Nanobody variants against ribosomal protein uS15

A glutamate on a helix of the target, small ribosomal subunit protein uS15 from Chlamydia abortus, sat beside a patch of nonpolar side chains and formed hydrogen bonds with CDR2 of the starting nanobody. All structures and outcomes here came from a structural model and remain plausible but untested predictions.

Target sequence: MSLDKGTKEEITKKFQLHEKDTGSADVQIAILTEHITELKEHLKRSPKDQNSRLALLKLVGQRRKLLEYLNSTDTERYKNLISRLNLRK

Starting nanobody sequence: EVQLVESGGGLVKPGGSLRLSCAASGFAVSKEPMFWFRQAPGKEREFVSAIMTSGITFYADSVKGRFTISRDNAKNSLYLQMNSLRAEDTAVYYCVTLQMRGFGHVYYWGQGTLVTVSS

Here is the predicted structure of the unmutated complex.
Amino acid sequence: MSLDKGTKEEITKKFQLHEKDTGSADVQIAILTEHITELKEHLKRSPKDQNSRLALLKLVGQRRKLLEYLNSTDTERYKNLISRLNLRK
Amino acid sequence: EVQLVESGGGLVKPGGSLRLSCAASGFAVSKEPMFWFRQAPGKEREFVSAIMTSGITFYADSVKGRFTISRDNAKNSLYLQMNSLRAEDTAVYYCVTLQMRGFGHVYYWGQGTLVTVSS
């Protein structure tokens, strides 16, 4: 038995996390970094997948904005995160 | 098909310890980010801890140093060791996973387990 579409959307909506509600910008950056890595690996195998390439560009932009935010609000947390994720500024 | 079942909640005195467990099915805990969230009576849900697929962990400032997130890939389970508990930690604790889809994120939540810290 599966839920109907309306019920599935309601459940997803109720429990959906806002990007800013995942605790801190560093957690959101970590999530984006893993998604970016998955898309890069996918694009190595499927280099003509334009939808995934557009998604990758969007995620890289989102991560950059969060990194800028974290650096401006908590520089020590930013430095720690860059080191832990092996990211370059 | 994704299911998360929390257990281990209960009544504990301040300063005490509890270990929460989350049995996962429908995915491997090693391949998706895993989270603990909590919701105190009358408050909005809040982030507690996360473990990324890489094993890197994160904690809310309010629990750092007292709580430890871990996973056991062989048992396909997520854990939260809670030490030095305070009344403010009283809440329903939820196990959560994030699955990446091409256009966004899908979050799956367990039913929750109640932790009560009371004198």
């Amino acid at each position: 038995m599966s839920l109907d579409k309306g019920t599935k959307e309601e459940i997803t909506k109720k429990f959906q996390l806002h990007e800013k509600d995942t605790g801190s910008a560093d957690v959101q950056i970590a999530i984006l970094t893993e998604h970016i890595t998955e898309l890069k690996e996918h694009l190595k195998r499927s280099p003509k997948d334009q939808n995934s390439r557009l998604a990758l560009l969007k995620l890289v932009g989102q991560r950059r904005k969060l990194l800028e935010y974290l650096n401006s609000t908590d520089t020590e947390r930013y430095k720690n995160l860059i080191s832990r994720l092996n990211l370059r500024k | 098909e994704v299911q998360l079942v929390e257990s281990g909640g209960g009544l504990v005195k301040p300063g005490g310890s509890l270990r929460l467990s989350c049995a996962a099915s429908g995915f491997a805990v090693s391949k998706e980010p895993m989270f603990w969230f909590r919701q105190a009576p009358g408050k909005e849900r809040e982030f507690v801890s996360a473990i990324m697929t890489s094993g890197i962990t994160f904690y809310a400032d309010s629990v750092k140093g007292r709580f430890t997130i871990s996973r056991d890939n062989a048992k396909n389970s997520l854990y939260l060791q809670m030490n030095s508990l305070r009344a403010e930690d009283t809440a329903v604790y939820y196990c959560v996973t994030l699955q990446m889809r091409g256009f966004g994120h899908v979050y799956y939540w367990g039913q929750g387990t109640l932790v009560t810290v009371s004198s």

Residues were numbered sequentially along each chain, without an antibody numbering scheme. Every replacement was made in the binder, on the best design so far.

Variant 1. The pair p.Met52Leu + p.Thr53Ile, in CDR2, underperformed the starting design in silico. Leucine kept methionine's contacts with target Ala30 and Glu34. Isoleucine kept the backbone hydrogen bond to target Glu34 but, lacking a hydroxyl, lost the side-chain one. The binder also shifted, and its Leu98 left target Ile31. Neither replacement could be blamed alone.

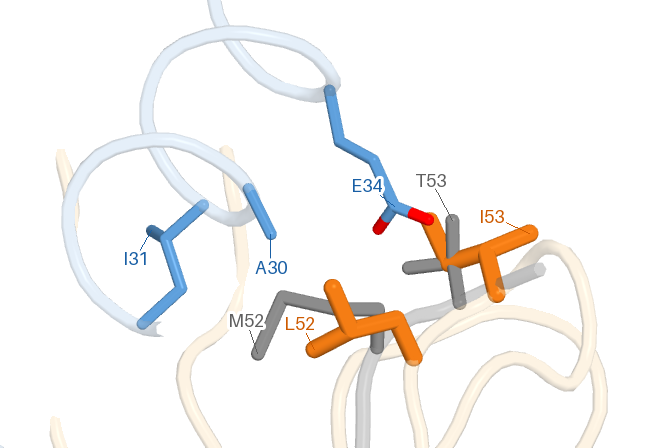
The p.Met52Leu + p.Thr53Ile pair near target Ala30, Ile31 and Glu34, with old side chains gray, new ones orange and target residues blue. The close-ups each come from a single predicted structure, whose polar contacts are dashed; the text counts only contacts that most of the models share.

Variant 2. Combining p.Phe58Leu + p.Met100Thr was predicted to be severely damaging. In CDR2, Phe58 had lain against target Asp26, Val27, Ala30 and Leu81, whereas the smaller leucine reached only Val27. In CDR3, threonine stayed against target His35 and added contact and a hydrogen bond with Glu38. The pose moved, and the lost aromatic packing may have outweighed the new bond.

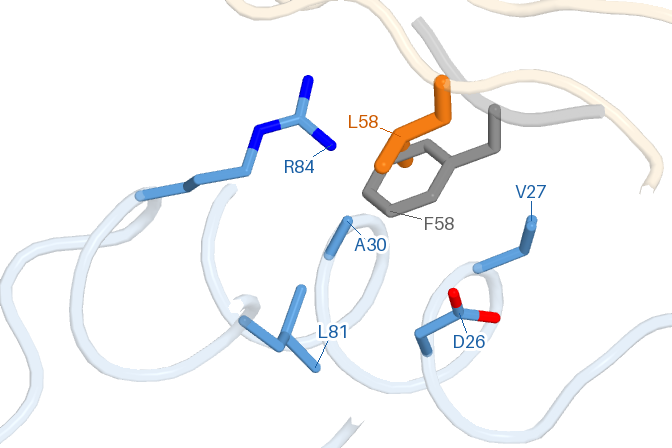
The p.Phe58Leu replacement among target Asp26, Val27, Ala30 and Leu81.

Variant 3. With p.Met52His + p.Met100Asn, the design underperformed the start by a wide margin in silico. Binder Met52 had rested on target Ala30 and Glu34, and Met100 on target His35. Polar side chains may have suited these packing roles poorly, but the model could not place the binder reliably, so no new contacts could be read.

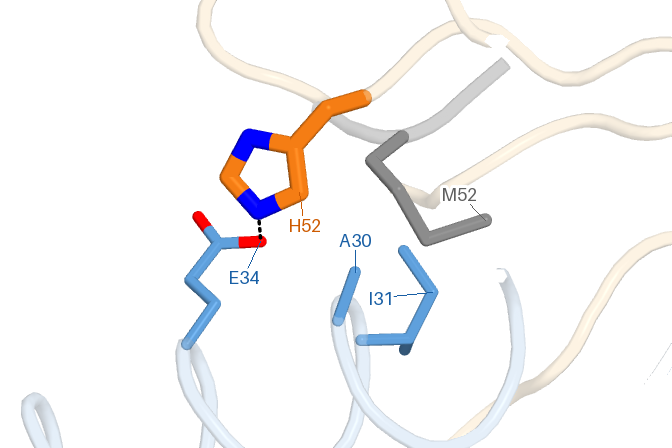
The p.Met52His replacement with target Ala30, Ile31 and Glu34.

Variant 4. The CDR2 pair p.Thr57Trp + p.Tyr59Asp was predicted to be tolerated, with no net gain, and was not kept. Although the pose changed, tryptophan preserved threonine's backbone hydrogen bond to target Arg84, a kind of bond that needs no particular side chain. Binder Tyr59 had only grazed target Arg77, so little seemed lost when aspartate found no lasting partner.

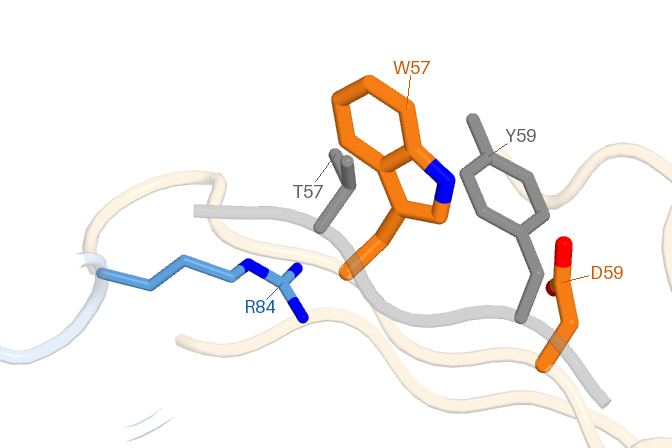
The p.Thr57Trp + p.Tyr59Asp pair with target Arg84.

Variant 5. On its own, p.His105Gln in CDR3 underperformed the start in silico. Histidine had brushed target Ile31 and His35, while glutamine lay against His35 and hydrogen-bonded to it. The binder shifted, bringing its Glu1 near both an opposite charge, target Lys5, and a like one, target Glu9. These contacts did not clearly explain the decline.

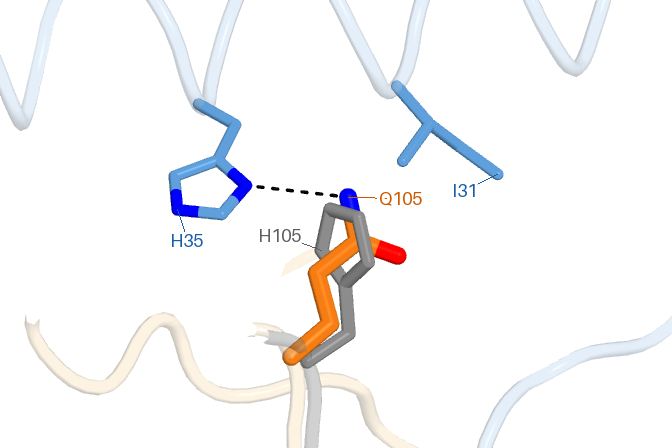
The p.His105Gln replacement beside target Ile31 and His35.

Variant 6. The model predicted p.Thr53Ile + p.His105Leu to be damaging. Isoleucine again gave up the side-chain hydrogen bond to target Glu34. Leucine, in an altered pose, touched target Phe15 and His35 and made a backbone hydrogen bond to Lys14. Electrostatics may have contributed, since binder Asp61 lost its salt bridge with target Arg77 and binder Glu32 approached the similarly charged target Glu38.

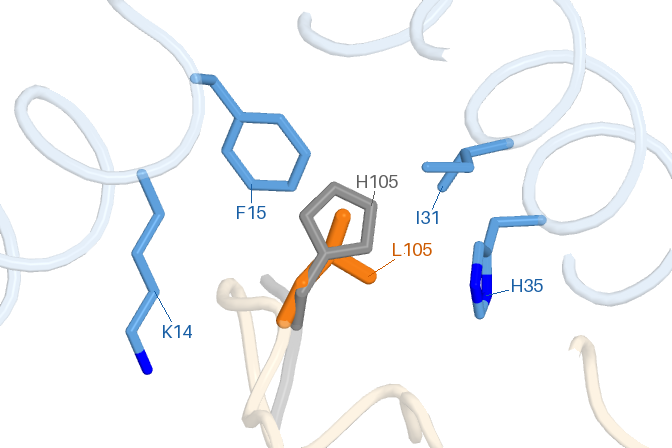
The p.His105Leu replacement near target Lys14, Phe15 and His35, with the old binder laid onto the new pose.

Variant 7. Introducing p.Thr53His + p.Thr57Gln left the design level with the start in silico, and the start was retained. Histidine still lay against target Glu34, though without threonine's side-chain hydrogen bond. The backbone bonds from these positions to target Glu34 and Arg84 both survived a change of pose, which probably accounted for the tolerance.

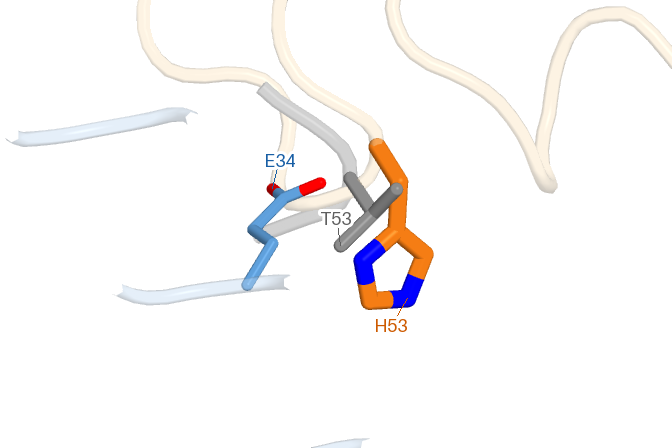
The p.Thr53His replacement next to target Glu34.

Variant 8. The CDR3 pair p.Met100Phe + p.His105Gln outperformed the start in silico and became the best design so far. Where methionine had touched only target His35, phenylalanine spread over Ile31, Glu34, His35 and Glu38, along successive turns of the helix. Glutamine hydrogen-bonded to target His35. Because p.His105Gln alone had been damaging, the broad ring was the likelier source of the gain, by itself or together with glutamine.

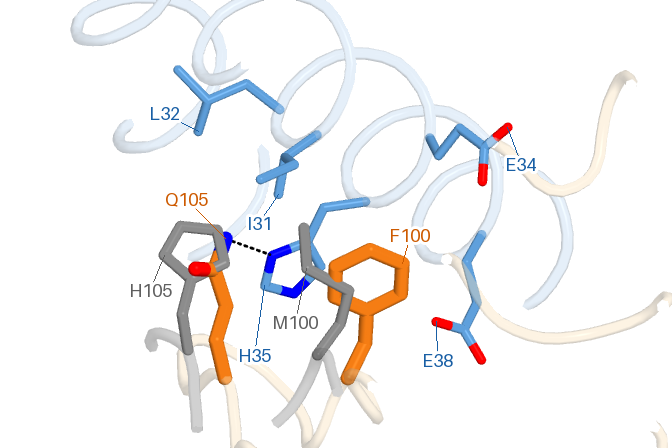
The p.Met100Phe + p.His105Gln pair with target Ile31, Glu34, His35 and Glu38.

Variant 9. Relative to that design, p.Tyr107Val in CDR3 was predicted to be neutral and was set aside. Tyrosine had made only glancing contact with target Ile31. In a shifted pose, valine sat against target Ile11 and Phe15, and its backbone hydrogen-bonded to that of Ile11. Binder Gln105 lost its bond to target His35, so gains and losses may have cancelled.

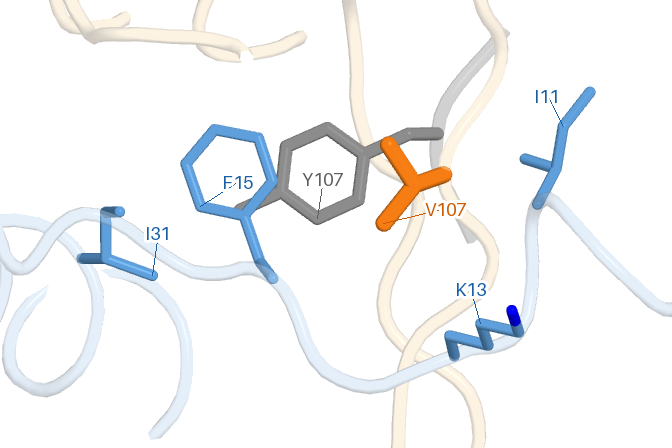
The p.Tyr107Val replacement with target Ile11, Phe15 and Ile31.

Variant 10. A design carrying p.Phe58Asn + p.Gly104Trp underperformed variant 8 in silico. Asparagine, like leucine earlier, reduced the broad footprint of binder Phe58 to target Val27. In CDR3, where glycine had skimmed target His35, tryptophan reached Ile11 and Phe15. The binder moved, and its Met52 and Phe100 both left target Ile31, suggesting that the new packing did not repay the losses on the central patch.

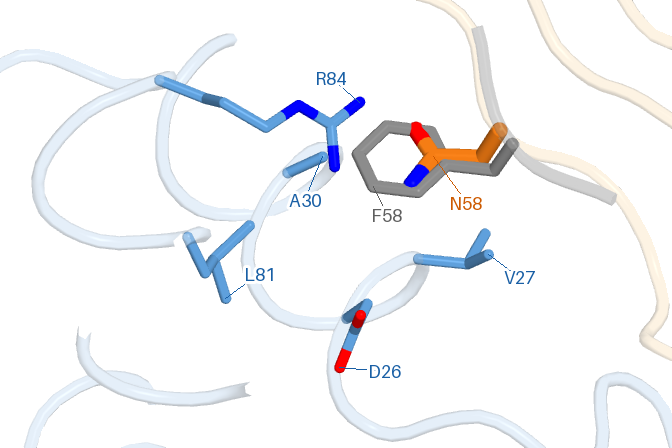
The p.Phe58Asn replacement among target Asp26, Val27, Ala30 and Leu81.

Variant 11. The single replacement p.Arg101His was predicted to be tolerated, without benefit, and was not carried forward. This CDR3 arginine had had no stable partner, whereas histidine touched target Lys8 and hydrogen-bonded to it. Like charges also drew together, binder Arg45 with target Lys14 and binder Asp61 with target Asp21, possibly offsetting the new bond.

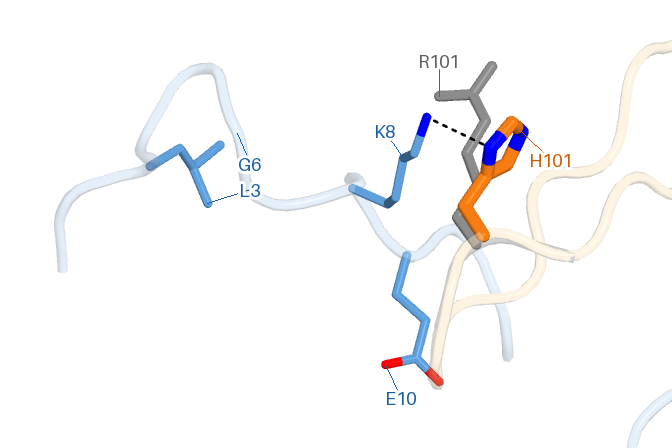
The p.Arg101His replacement near target Leu3, Gly6, Lys8 and Glu10.

Variant 12. In CDR2, p.Thr53Asn was predicted to be damaging. Asparagine maintained both backbone and side-chain hydrogen bonds to target Glu34 but no longer packed against it, and binder Gln105 lost its bond to target His35. Close packing, as supplied by threonine's branched side chain, may therefore have mattered more here than a polar group.

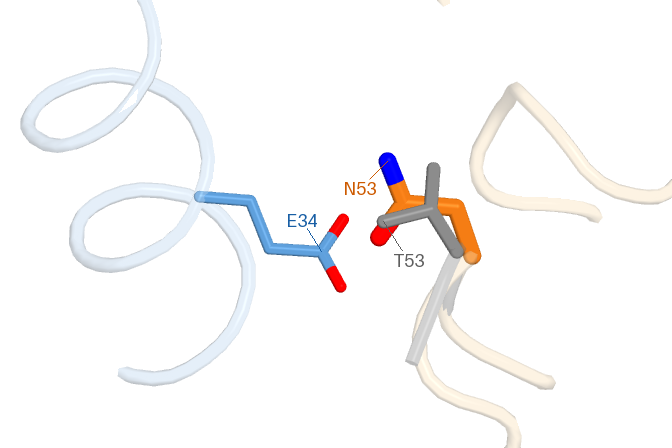
The p.Thr53Asn replacement next to target Glu34.

Variant 13. The acidic pair p.Ile56Glu + p.Thr57Asp roughly matched the best design so far in silico and was not adopted. Both new CDR2 side chains formed salt bridges with target Arg84. The backbone bond from position 57 remained, while isoleucine's packing against that arginine disappeared. Charged groups shed water to pair up, a cost that may have consumed the benefit.

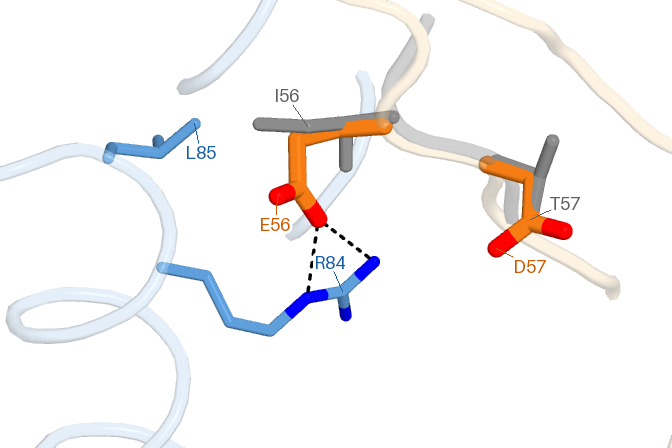
The p.Ile56Glu + p.Thr57Asp pair beside target Arg84 and Leu85.

Variant 14. For p.Phe103Ala + p.Gln105His, the prediction was no appreciable change, so variant 8 stood. In CDR3, alanine kept phenylalanine's contact with target Ala55 but not Lys58. Histidine lost glutamine's hydrogen bond to target His35 and only brushed Ile11. The binder resettled, and new contacts, such as its Phe47 against target Thr22, may have compensated.

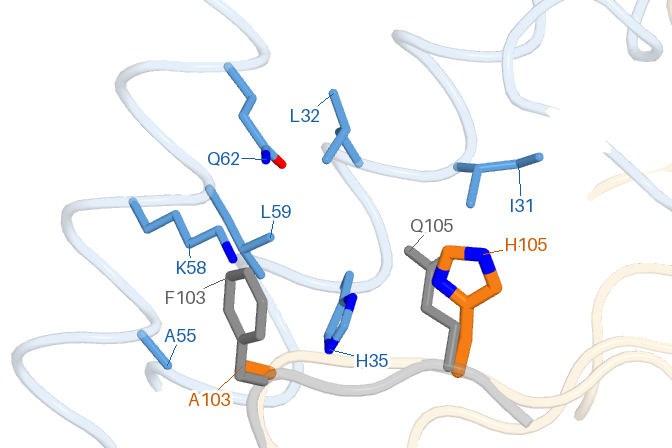
The p.Phe103Ala + p.Gln105His pair with target His35, Ala55 and Lys58.

Variant 15. With p.Gln105Tyr, the design underperformed in silico. Tyrosine exchanged the hydrogen bond to target His35 for packing against Ile31 and His35, and binder Phe100 lost touch with target Glu38. A second large ring on this stretch of helix may have disturbed the seating of the first.

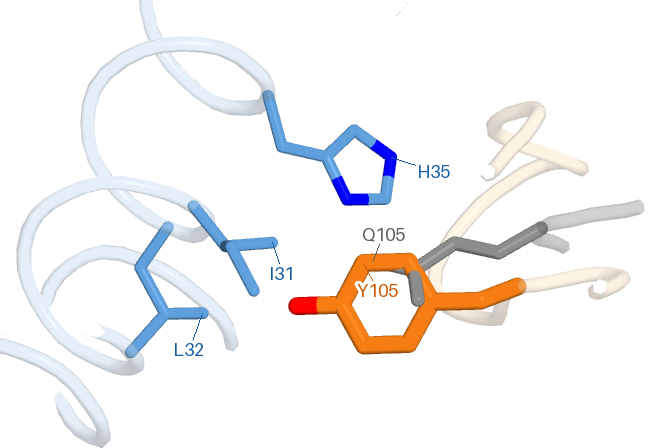
The p.Gln105Tyr replacement near target Ile31, Leu32 and His35.

Variant 16. Made alone, p.Thr53Ile was predicted to be slightly advantageous and gave the new best design so far. Isoleucine, branched like threonine, retained the packing and backbone bond with target Glu34. Its side chain could not hydrogen-bond, but neighbouring binder Ser54 gained a bond to that glutamate, perhaps filling the role. The declines in variants 1 and 6 may thus have reflected the accompanying replacements or the earlier background.

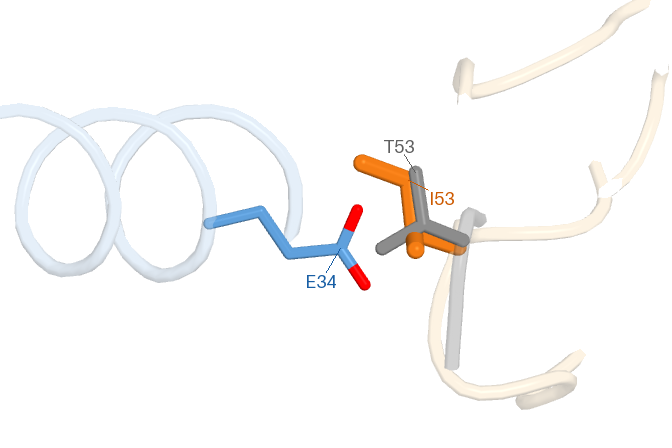
The p.Thr53Ile replacement next to target Glu34.

Variant 17. The combination p.Met52Trp + p.Phe100Ile greatly underperformed variant 16 in silico. Tryptophan held target Ala30 and Ile31 but lost Glu34, while isoleucine held target Glu34 and His35 but lost Ile31 and Glu38. As the pose changed, binder Ile53 and Ser54 lost their backbone bonds to target Glu34. The bulky indole may have pushed CDR2 away, although its effect was not separated from that of removing the ring at position 100.

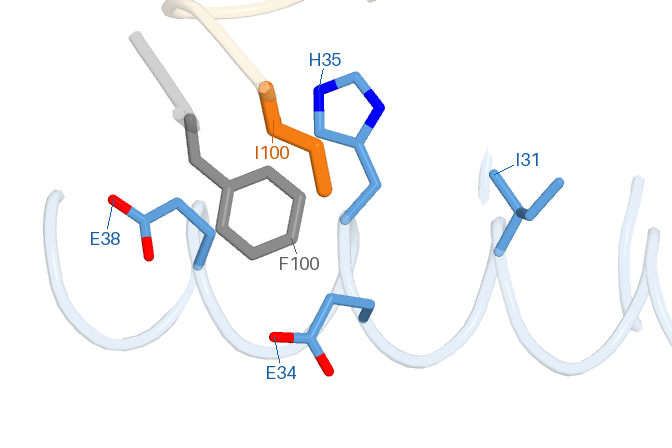
The p.Phe100Ile replacement with target Ile31, Glu34, His35 and Glu38.

Variant 18. Together, p.Met52His + p.Ile53Asn were predicted to be highly damaging. Methionine had covered target Ala30, Ile31 and Glu34, and isoleucine had lain against Glu34. No dependable pose emerged for the new pair. This echoed variant 3 and cast suspicion on histidine at binder position 52, though it was never tried alone.

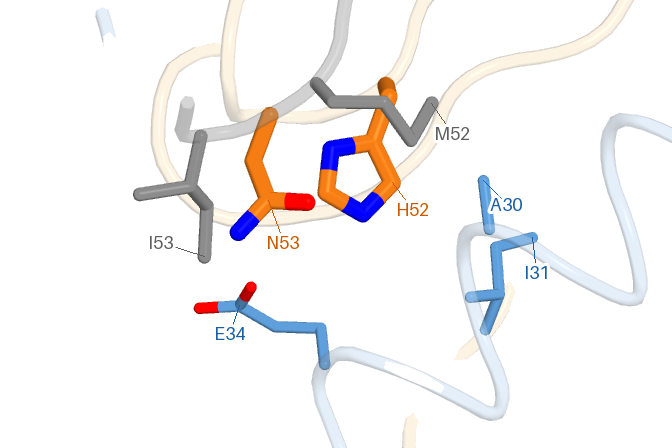
The p.Met52His + p.Ile53Asn pair with target Ala30, Ile31 and Glu34.

Variant 19. The pair p.Thr57Trp + p.Gly102Val narrowly outperformed variant 16 in silico and was kept. Tryptophan preserved the backbone bond to target Arg84. In CDR3, valine gave up glycine's backbone bond to target His35 and lightly touched His35, Leu39, Asn51, Ser52 and Ala55. In the adjusted pose, binder Arg101 made a backbone bond to target His35, and binder Phe103 gained target Asn51 and Leu54. A reseated loop was a plausible explanation, but neither replacement was isolated.

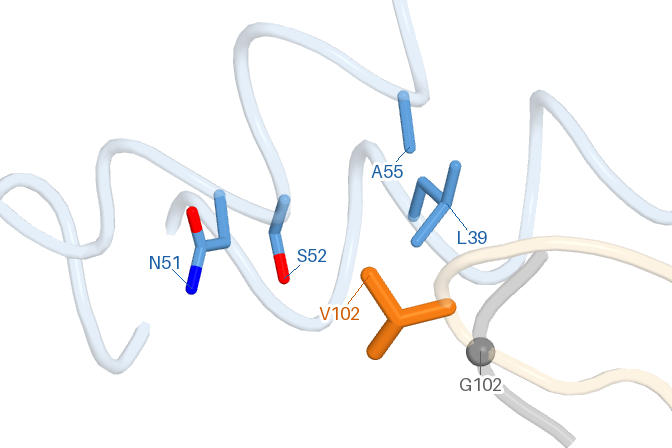
The p.Gly102Val replacement near target Leu39, Asn51, Ser52 and Ala55.

Variant 19 was the best design overall. It carried p.Thr53Ile + p.Thr57Trp + p.Met100Phe + p.Gly102Val + p.His105Gln, far outperformed the start in silico, and had a confidently predicted interface.

Final nanobody sequence: EVQLVESGGGLVKPGGSLRLSCAASGFAVSKEPMFWFRQAPGKEREFVSAIMISGIWFYADSVKGRFTISRDNAKNSLYLQMNSLRAEDTAVYYCVTLQFRVFGQVYYWGQGTLVTVSS

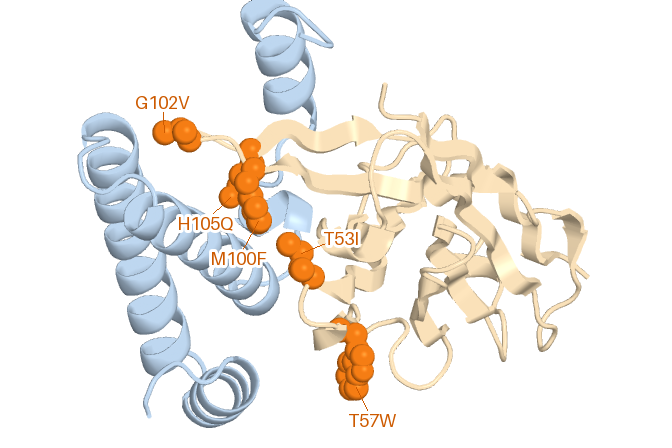
The whole final complex, with the target pale blue, the binder pale orange and side chains that differ from the start as orange spheres.

The predictions favored a binder that covered the target helix from Asp26 to Glu38 with well-fitted nonpolar side chains. This meant flexible methionine at binder position 52 and phenylalanine at 58 and 100, supported by binder Phe35, Phe47 and Leu98. At target Glu34, they favored a branched side chain at binder position 53, with hydrogen bonds from the CDR2 backbone and Ser54. Binder position 57 held target Arg84 through a backbone bond and accepted varied side chains. Glutamine at 105 suited target His35 when binder Phe100 was present, and valine at 102 was compatible with CDR3 reaching target Asn51, Leu54 and Ala55.

The predictions disfavored asparagine at binder position 53 and tyrosine at 105. They also disfavored designs that replaced Met52, shrank Phe58 or put a smaller side chain at 100, although those changes were only seen in pairs. Extra salt bridges or peripheral contacts brought no dependable predicted benefit, particularly when packing on the central helix was lost.